# Designing a minibinder against a DUF2203 protein

An arginine is the most distinctive residue of this binding site. It projects from a helix beside a small hydrophobic patch, offering a binder both a positive charge and a long stem to lie against. The target is a DUF2203 domain-containing protein from Planctomycetota, possibly a single domain of it, and the binder is a helical miniprotein of 66 residues. All structures and effects on binding described here are computed, not measured.

Target sequence: MDSPGTIRTPRPPRAAPRRRHFTLEHANRTLPLVRRIVADIVRQHKLVSSLEDKCHIRRPDVPREKQEELTRQYGIELERLRDLAEELSAVGCEIKDWRIGLIDFRSLHQGREIELCWRLGEDRIAFWHEINAGFSGRQPIDEGFFEPRPAEAVAG

Starting binder sequence: NEKVREEAKALISYFENKMSKVDRQLLKAALENGGSEEEAEKQYKKVYKEALKEFEKQLKKVLKRQ

That arginine is the target's Arg36. The hydrophobic patch consists of Pro32, Leu33 and Ile37, with the acidic Asp40 and Glu87 close by and Arg80 farther along the site. The binder meets this surface mainly through its first helix. Each variant is made from, and compared with, the best design so far, called the parent sequence.

## Along the binder's first helix

With the mutation N17E, predicted binding is essentially unchanged. The binder's Asn17 rests against the target's Arg80, and glutamate does the same without forming the salt bridge that its charge might suggest. Elsewhere, the binder's Leu27 loses contact with the target's Pro32. The parent sequence is kept.

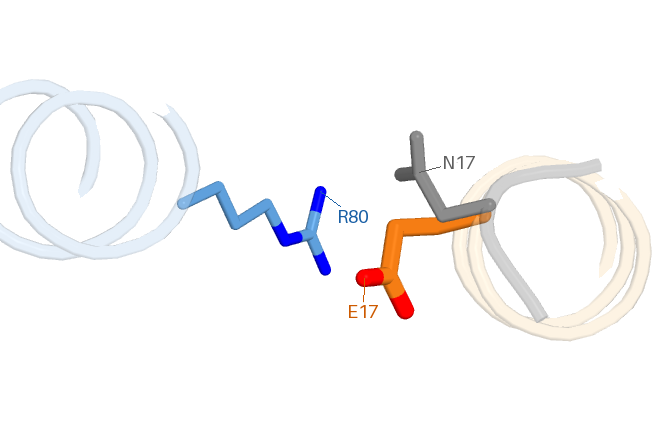
The N17E mutation beside the target's Arg80, with the old side chain in gray, the new one in orange and target residues in blue. In every panel, a dashed line is a polar contact in that particular model; the text follows the consensus of the predictions, so the two can differ.

The variant combining R24Y and K28R is predicted to bind far more weakly, and no reliable complex emerges. In the parent sequence, the binder's Arg24 lies along the target's Arg36 and Ile37 and forms salt bridges with Asp40 and Glu87, while its Lys28 touches the target's Leu33. Tyrosine cannot supply the charge for those bridges, which makes R24Y the likelier cause, although the mutations are not separated.

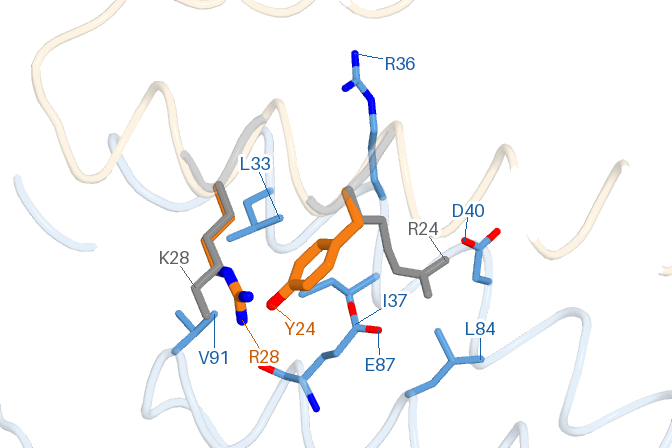
R24Y and K28R laid onto the parent's pose, near the target's Leu33, Arg36, Ile37, Asp40 and Glu87.

Introducing S20M, R24N and L27Y together is expected to reduce affinity sharply. The binder's position becomes uncertain, so only the old contacts offer guidance. Methionine cannot reproduce the hydrogen bond from Ser20 to the target's Asp40, and asparagine lacks the reach and charge of Arg24. Tyrosine puts a large ring where Leu27 fits against the target's Pro32, Leu33 and Arg36. The damage cannot be assigned to any one change.

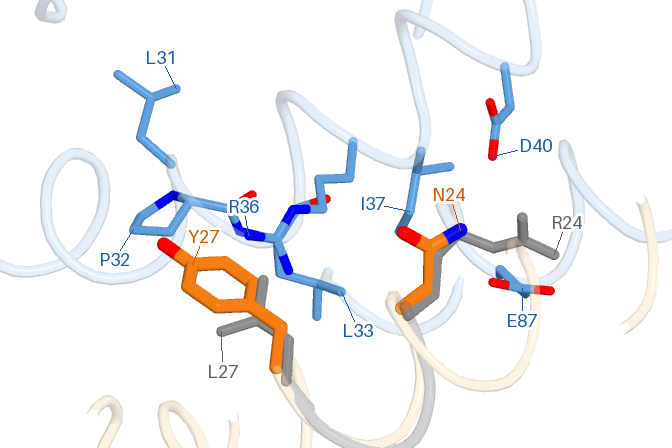
R24N and L27Y laid onto the parent's pose, with the target's Pro32, Leu33, Arg36, Asp40 and Glu87.

The pair R24K and L27V is expected to give a much weaker binder, again without a dependable placement on the target. Both mutations are conservative, since lysine keeps the positive charge and valine stays hydrophobic. Each nevertheless alters the shape of a side chain facing the target's Arg36, and this variant alone cannot show which matters more.

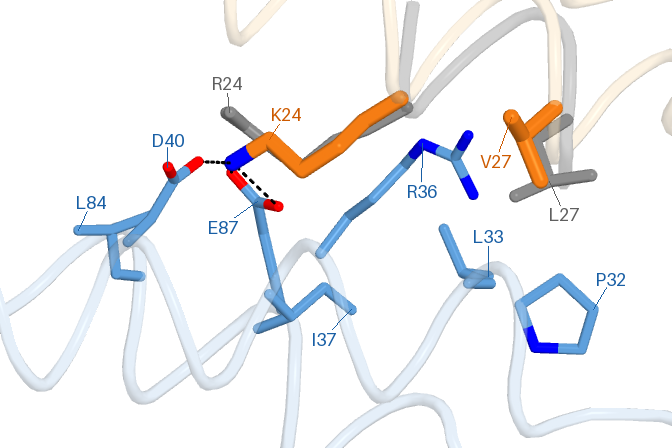
R24K and L27V near the target's Pro32, Leu33, Arg36, Asp40 and Glu87.

On its own, L27E is predicted to impair binding severely, leaving no well-defined complex. Glutamate might seem a natural partner for the target's Arg36, but the binder's Leu27 also covers Pro32 and Leu33. A carboxylate there would probably have to shed water against a nonpolar surface that offers little in return.

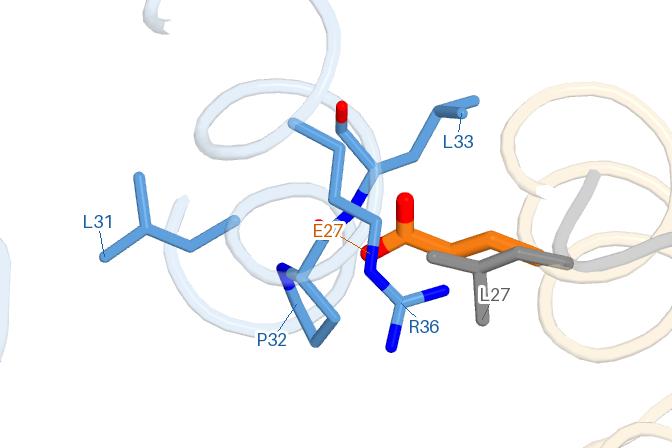
L27E laid onto the parent's pose, facing the target's Pro32, Leu33 and Arg36.

With N17G, L27K and L31K, the modelled interface deteriorates greatly and the binder finds no convincing position. Glycine removes the side chain that meets the target's Arg80 and tends to loosen helices. The lysines replace Leu27, on the hydrophobic patch, and Leu31, which grazes the target's Arg29 and Leu33. Positive charges seem poorly suited to a nonpolar surface flanked by arginines, though the individual effects are unresolved.

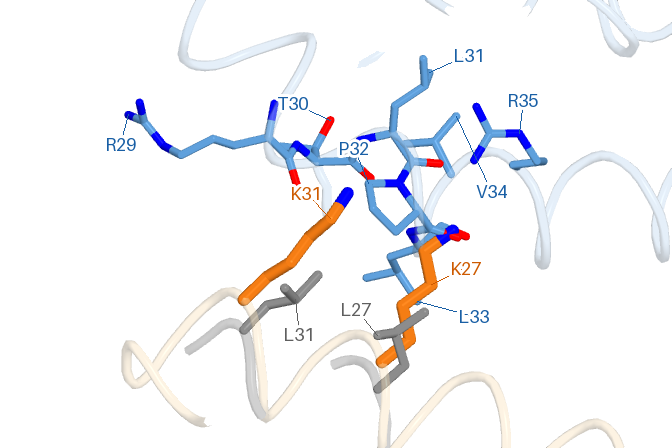
L27K and L31K laid onto the parent's pose, near the target's Arg29, Pro32 and Leu33.

A variant carrying N17D, R24Q and L27Q is predicted to bind much more weakly, and its contacts cannot be modelled reliably. Aspartate is a modest change beside the target's Arg80. The glutamines are more suspect, because one removes the charge that pairs with the target's Asp40 and Glu87 and the other brings a polar amide to Pro32 and Leu33. The parent sequence is still the starting design.

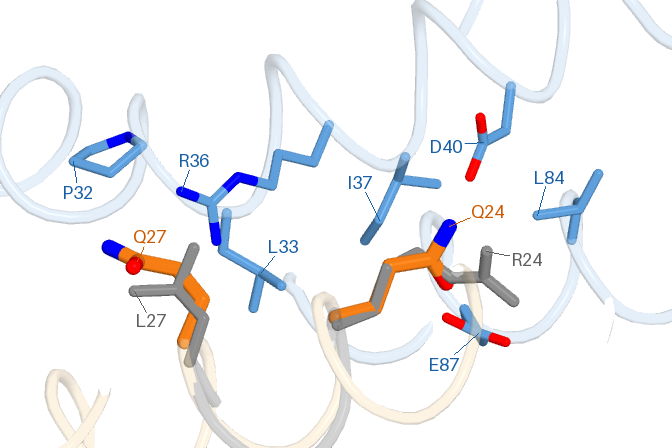
R24Q and L27Q laid onto the parent's pose, among the target's Pro32, Leu33, Arg36, Asp40 and Glu87.

## The second helix and the amino-terminal end

E37T, in the binder's second helix, is predicted to improve binding. Glu37 touches the target's Pro32 and forms a salt bridge with Arg36, whereas threonine keeps only the proline contact. Meanwhile, the binder's Leu31 settles against the target's Leu33. A smaller, uncharged side chain may let the hydrophobic surfaces meet more closely, outweighing the lost bridge. This variant becomes the parent sequence.

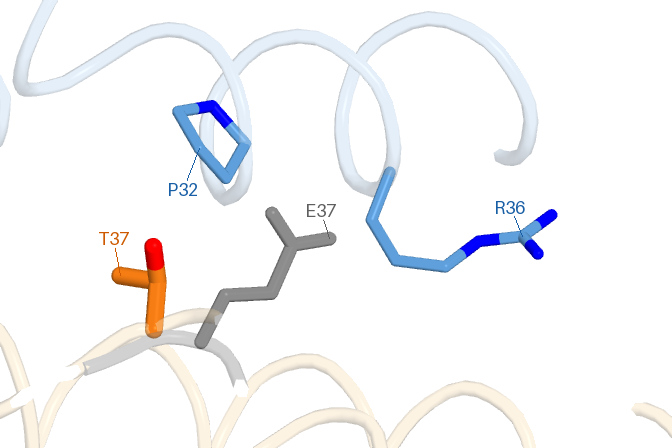
E37T beside the target's Pro32 and Arg36.

Adding E2F and N17Y is expected to enhance affinity. The binder's Glu2 has no lasting contact, but phenylalanine lies against the target's Glu65 and Lys66, whose carbon stems can accommodate a ring. Asn17 only brushes the target's Arg80 in this parent, while tyrosine rests against it and forms a hydrogen bond with Asp83.

The neighboring contacts shift as well. The binder's Ser13 gains hydrogen bonds to the target's Glu77 and Arg80, and its Glu6 comes close to the similarly charged Glu69. Its Ser20 loses the bond to the target's Asp40, and its Asp23 no longer lies snugly against Arg36. The benefit plausibly comes from engaging more of the first helix, though neither mutation can be credited alone. Both are carried forward.

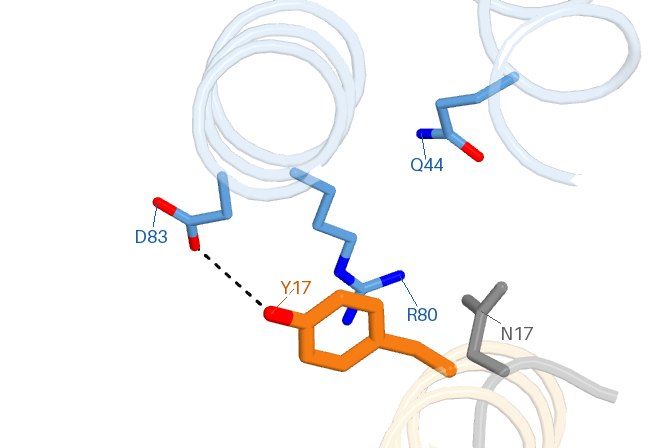
N17Y with the target's Gln44, Arg80 and Asp83.

## The acidic pair and the hydrophobic patch

The charge reversal R24E is expected to produce a far weaker binder. In the current parent sequence, Arg24 contacts the target's Arg36, Ile37, Leu84 and Glu87 and forms salt bridges with Asp40 and Glu87. Glutamate holds no steady contact, and the binder adopts a different pose. Repulsion from the acidic pair is a likely contributor.

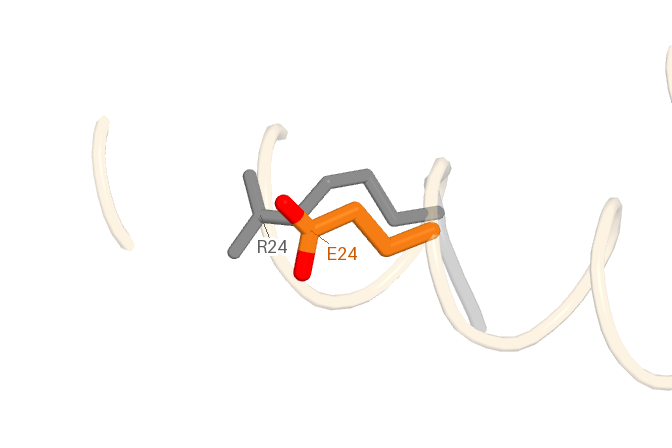
R24E with the old binder laid onto the new pose, where no target residue is close enough to be drawn.

L31K alone is predicted to impair binding drastically, and no trustworthy complex forms. The binder's Leu31 had been resting against the target's Leu33. Lysine probably spoils this hydrophobic contact while bringing a positive charge near the target's Arg29. The same mutation could therefore account for the earlier result with N17G and L27K.

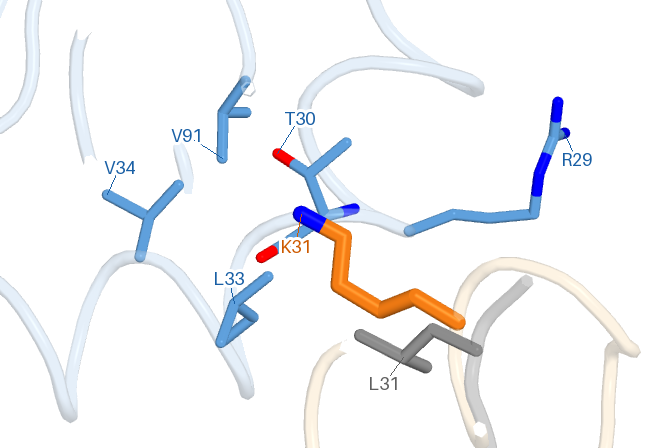
L31K laid onto the parent's pose, near the target's Arg29, Thr30 and Leu33.

When R24K is made by itself, the modelled interface deteriorates sharply. Lysine retains the salt bridges to the target's Asp40 and Glu87 and still touches Arg36 and Ile37. It gains contact with Leu33, and the binder's Ser20 recovers its bond to Asp40, but the close fit against Leu84 and Glu87 is lost. These differences hardly explain so large an effect. Arginine's broad, flat guanidinium group may fill the space and share hydrogen bonds in a way that lysine's amine cannot. Arg24 stays.

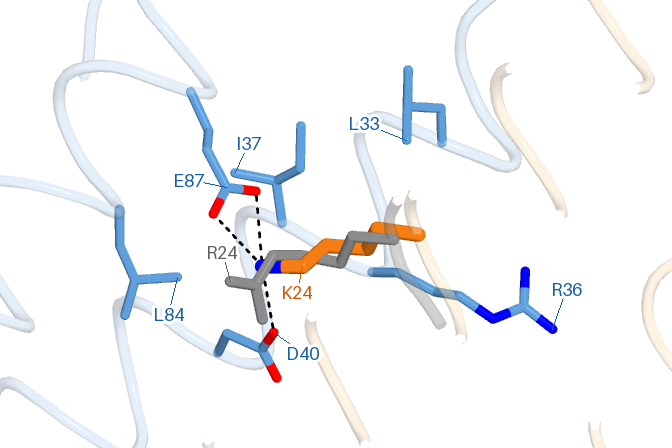
R24K among the target's Leu33, Arg36, Ile37, Asp40, Leu84 and Glu87.

The variant with E6V, S20A and L27V is predicted to bind more tightly. Val6 keeps the contact with the target's Glu69 while removing a negative charge next to it, a plausible source of the gain. Ala20, like the serine before it, only skims the target's Asp40. Val27 preserves leucine's contacts with Pro32, Leu33 and Arg36, and the binder's Glu41 gains a salt bridge to that arginine. The contributions are not separated, but valine is evidently tolerated at position 27, which points to R24K as the trouble in their earlier pairing. All three mutations enter the parent sequence.

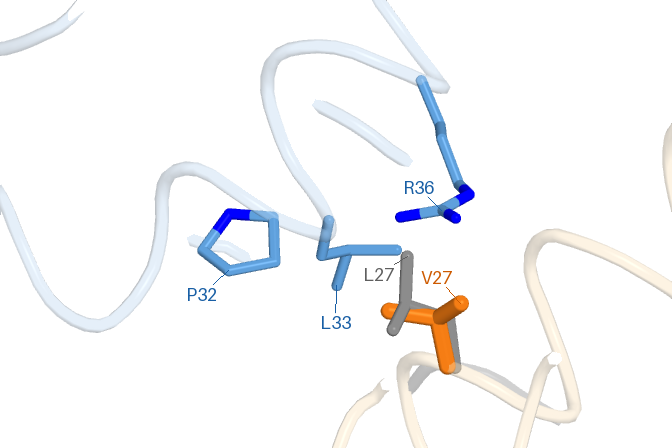
L27V against the target's Pro32, Leu33 and Arg36.

## Around the target's Arg80 and along the first helix

Y17N with D23I leaves expected affinity about where it was. Asparagine lies against the target's Arg80, which is also tyrosine's only steady partner in this parent. Ile23 exchanges aspartate's salt bridge with the target's Arg36 for a nonpolar contact with the same residue. The binder's Phe2 additionally reaches the target's Glu69, while its Val27 loses touch with Arg36. Gains and losses may simply balance, and neither mutation is retained.

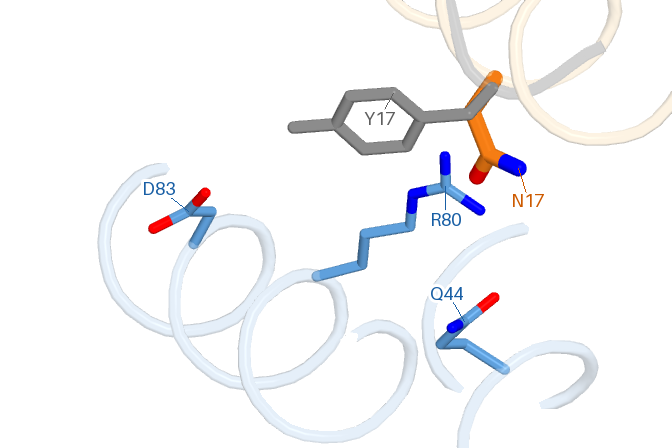
Y17N near the target's Gln44, Arg80 and Asp83.

Together, F2H, V6P and R24N are expected to reduce affinity greatly, and the binder has no credible docking position. Histidine is more polar than the phenylalanine that meets the target's Glu65 and Lys66. Proline may distort the helix opposite the target's Glu69. Asparagine gives up the salt bridges of Arg24, and given the other results at that position, this change could be sufficient.

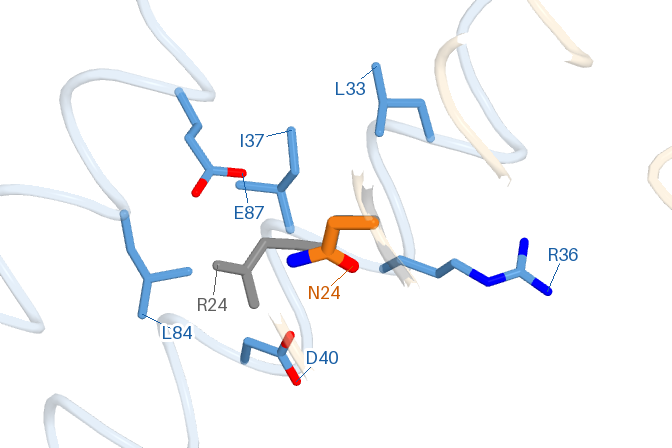
R24N laid onto the parent's pose, with the target's Arg36, Ile37, Asp40, Leu84 and Glu87.

Y14A and G35T make no appreciable difference to the modelled interface. The binder's Tyr14 has only a glancing contact with the target's Arg80, as does alanine. Position 35 lies in a binder loop and makes no lasting contact as either glycine or threonine. Both seem peripheral, and the parent sequence is kept.

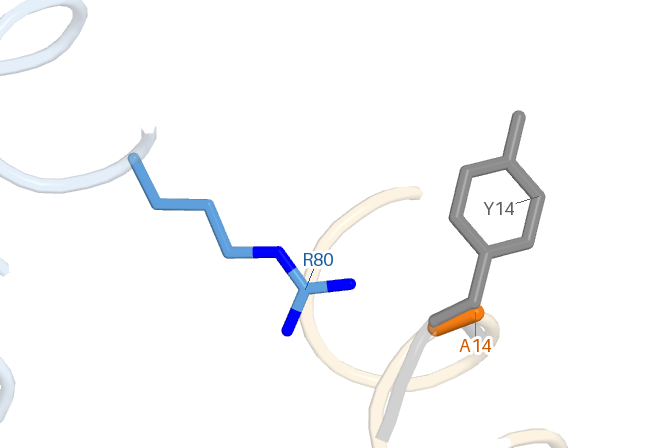
Y14A beside the target's Arg80.

The combination of Y14D and Y17Q is predicted to bind far more weakly. Yet Asp14 gains a salt bridge with the target's Arg80, and Gln17 keeps tyrosine's contact with that arginine while adding a hydrogen bond to Gln44. The contacts do not explain the loss, and neither mutation is isolated. New polar bonds clearly do not guarantee a better prediction.

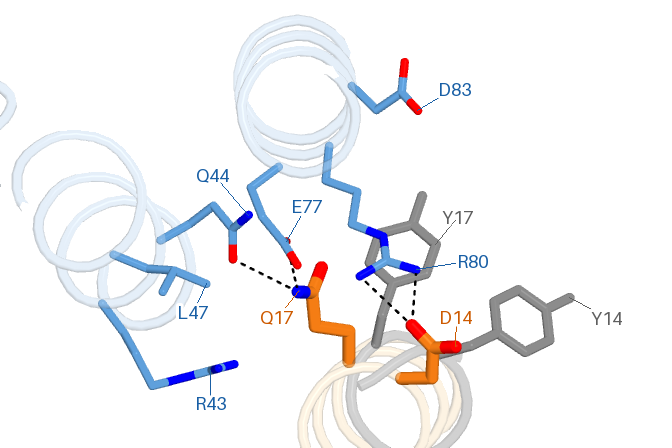
Y14D and Y17Q near the target's Gln44, Glu77, Arg80 and Asp83.

Y17D is expected to bind about as well as the parent sequence. Aspartate stays against the target's Arg80 and adds a salt bridge to it. The attraction may just offset the loss of the ring and the cost of drawing charges out of water. Tyr17 is retained.

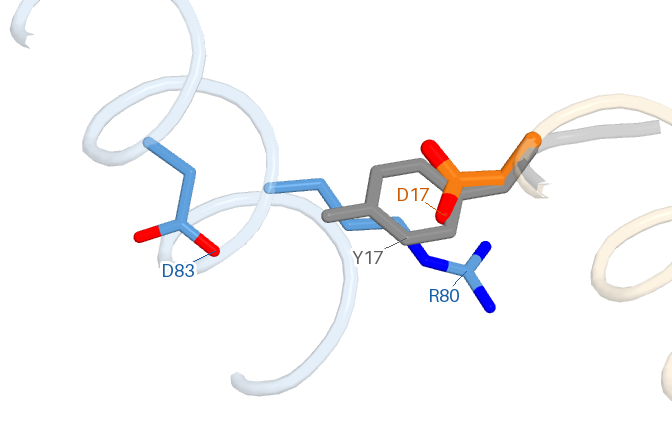
Y17D with the target's Arg80 and Asp83.

## What the target asks of a binder

The best design carries E2F, E6V, N17Y, S20A, L27V and E37T. It has a confidently modelled interface and is predicted to bind far more tightly than the starting design.

Final binder sequence: NFKVRVEAKALISYFEYKMAKVDRQLVKAALENGGSTEEAEKQYKKVYKEALKEFEKQLKKVLKRQ

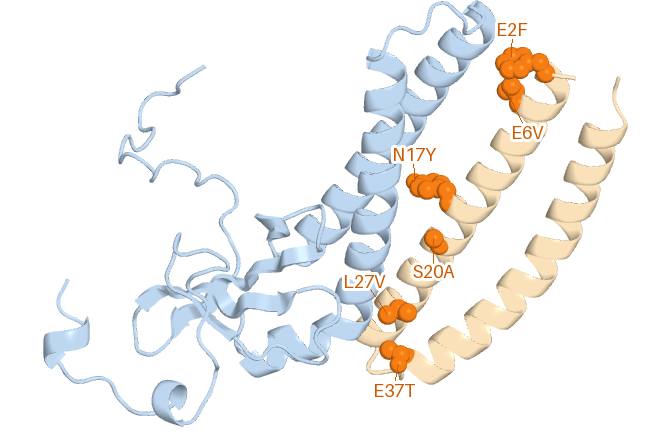
The whole final complex, with the target in pale blue, the binder in pale orange and the side chains that differ from the start as orange spheres.

Above all, the predictions favor arginine at binder position 24, bridging the target's Asp40 and Glu87 while lying against Arg36, Ile37 and Leu84. Even lysine is a poor substitute. They also favor aliphatic side chains over the target's Pro32 and Leu33: leucine or valine at binder position 27 and leucine at 31, with threonine preferred to glutamate at 37. The binder's Lys28 adds contact with Leu33, and its Asp23 and Glu41 pair with the target's Arg36.

Toward the binder's amino terminus, the favored design places Phe2 against the target's Glu65 and Lys66, an uncharged Val6 beside Glu69, and Ser13 within hydrogen-bonding reach of Glu77 and Arg80, although none is tested alone. Position 17 is more permissive, accepting tyrosine or aspartate against the target's Arg80. The predictions argue against replacing Arg24, putting charges at positions 27 or 31, or combining Asp14 with Gln17, and they give no reason to add a salt bridge for its own sake.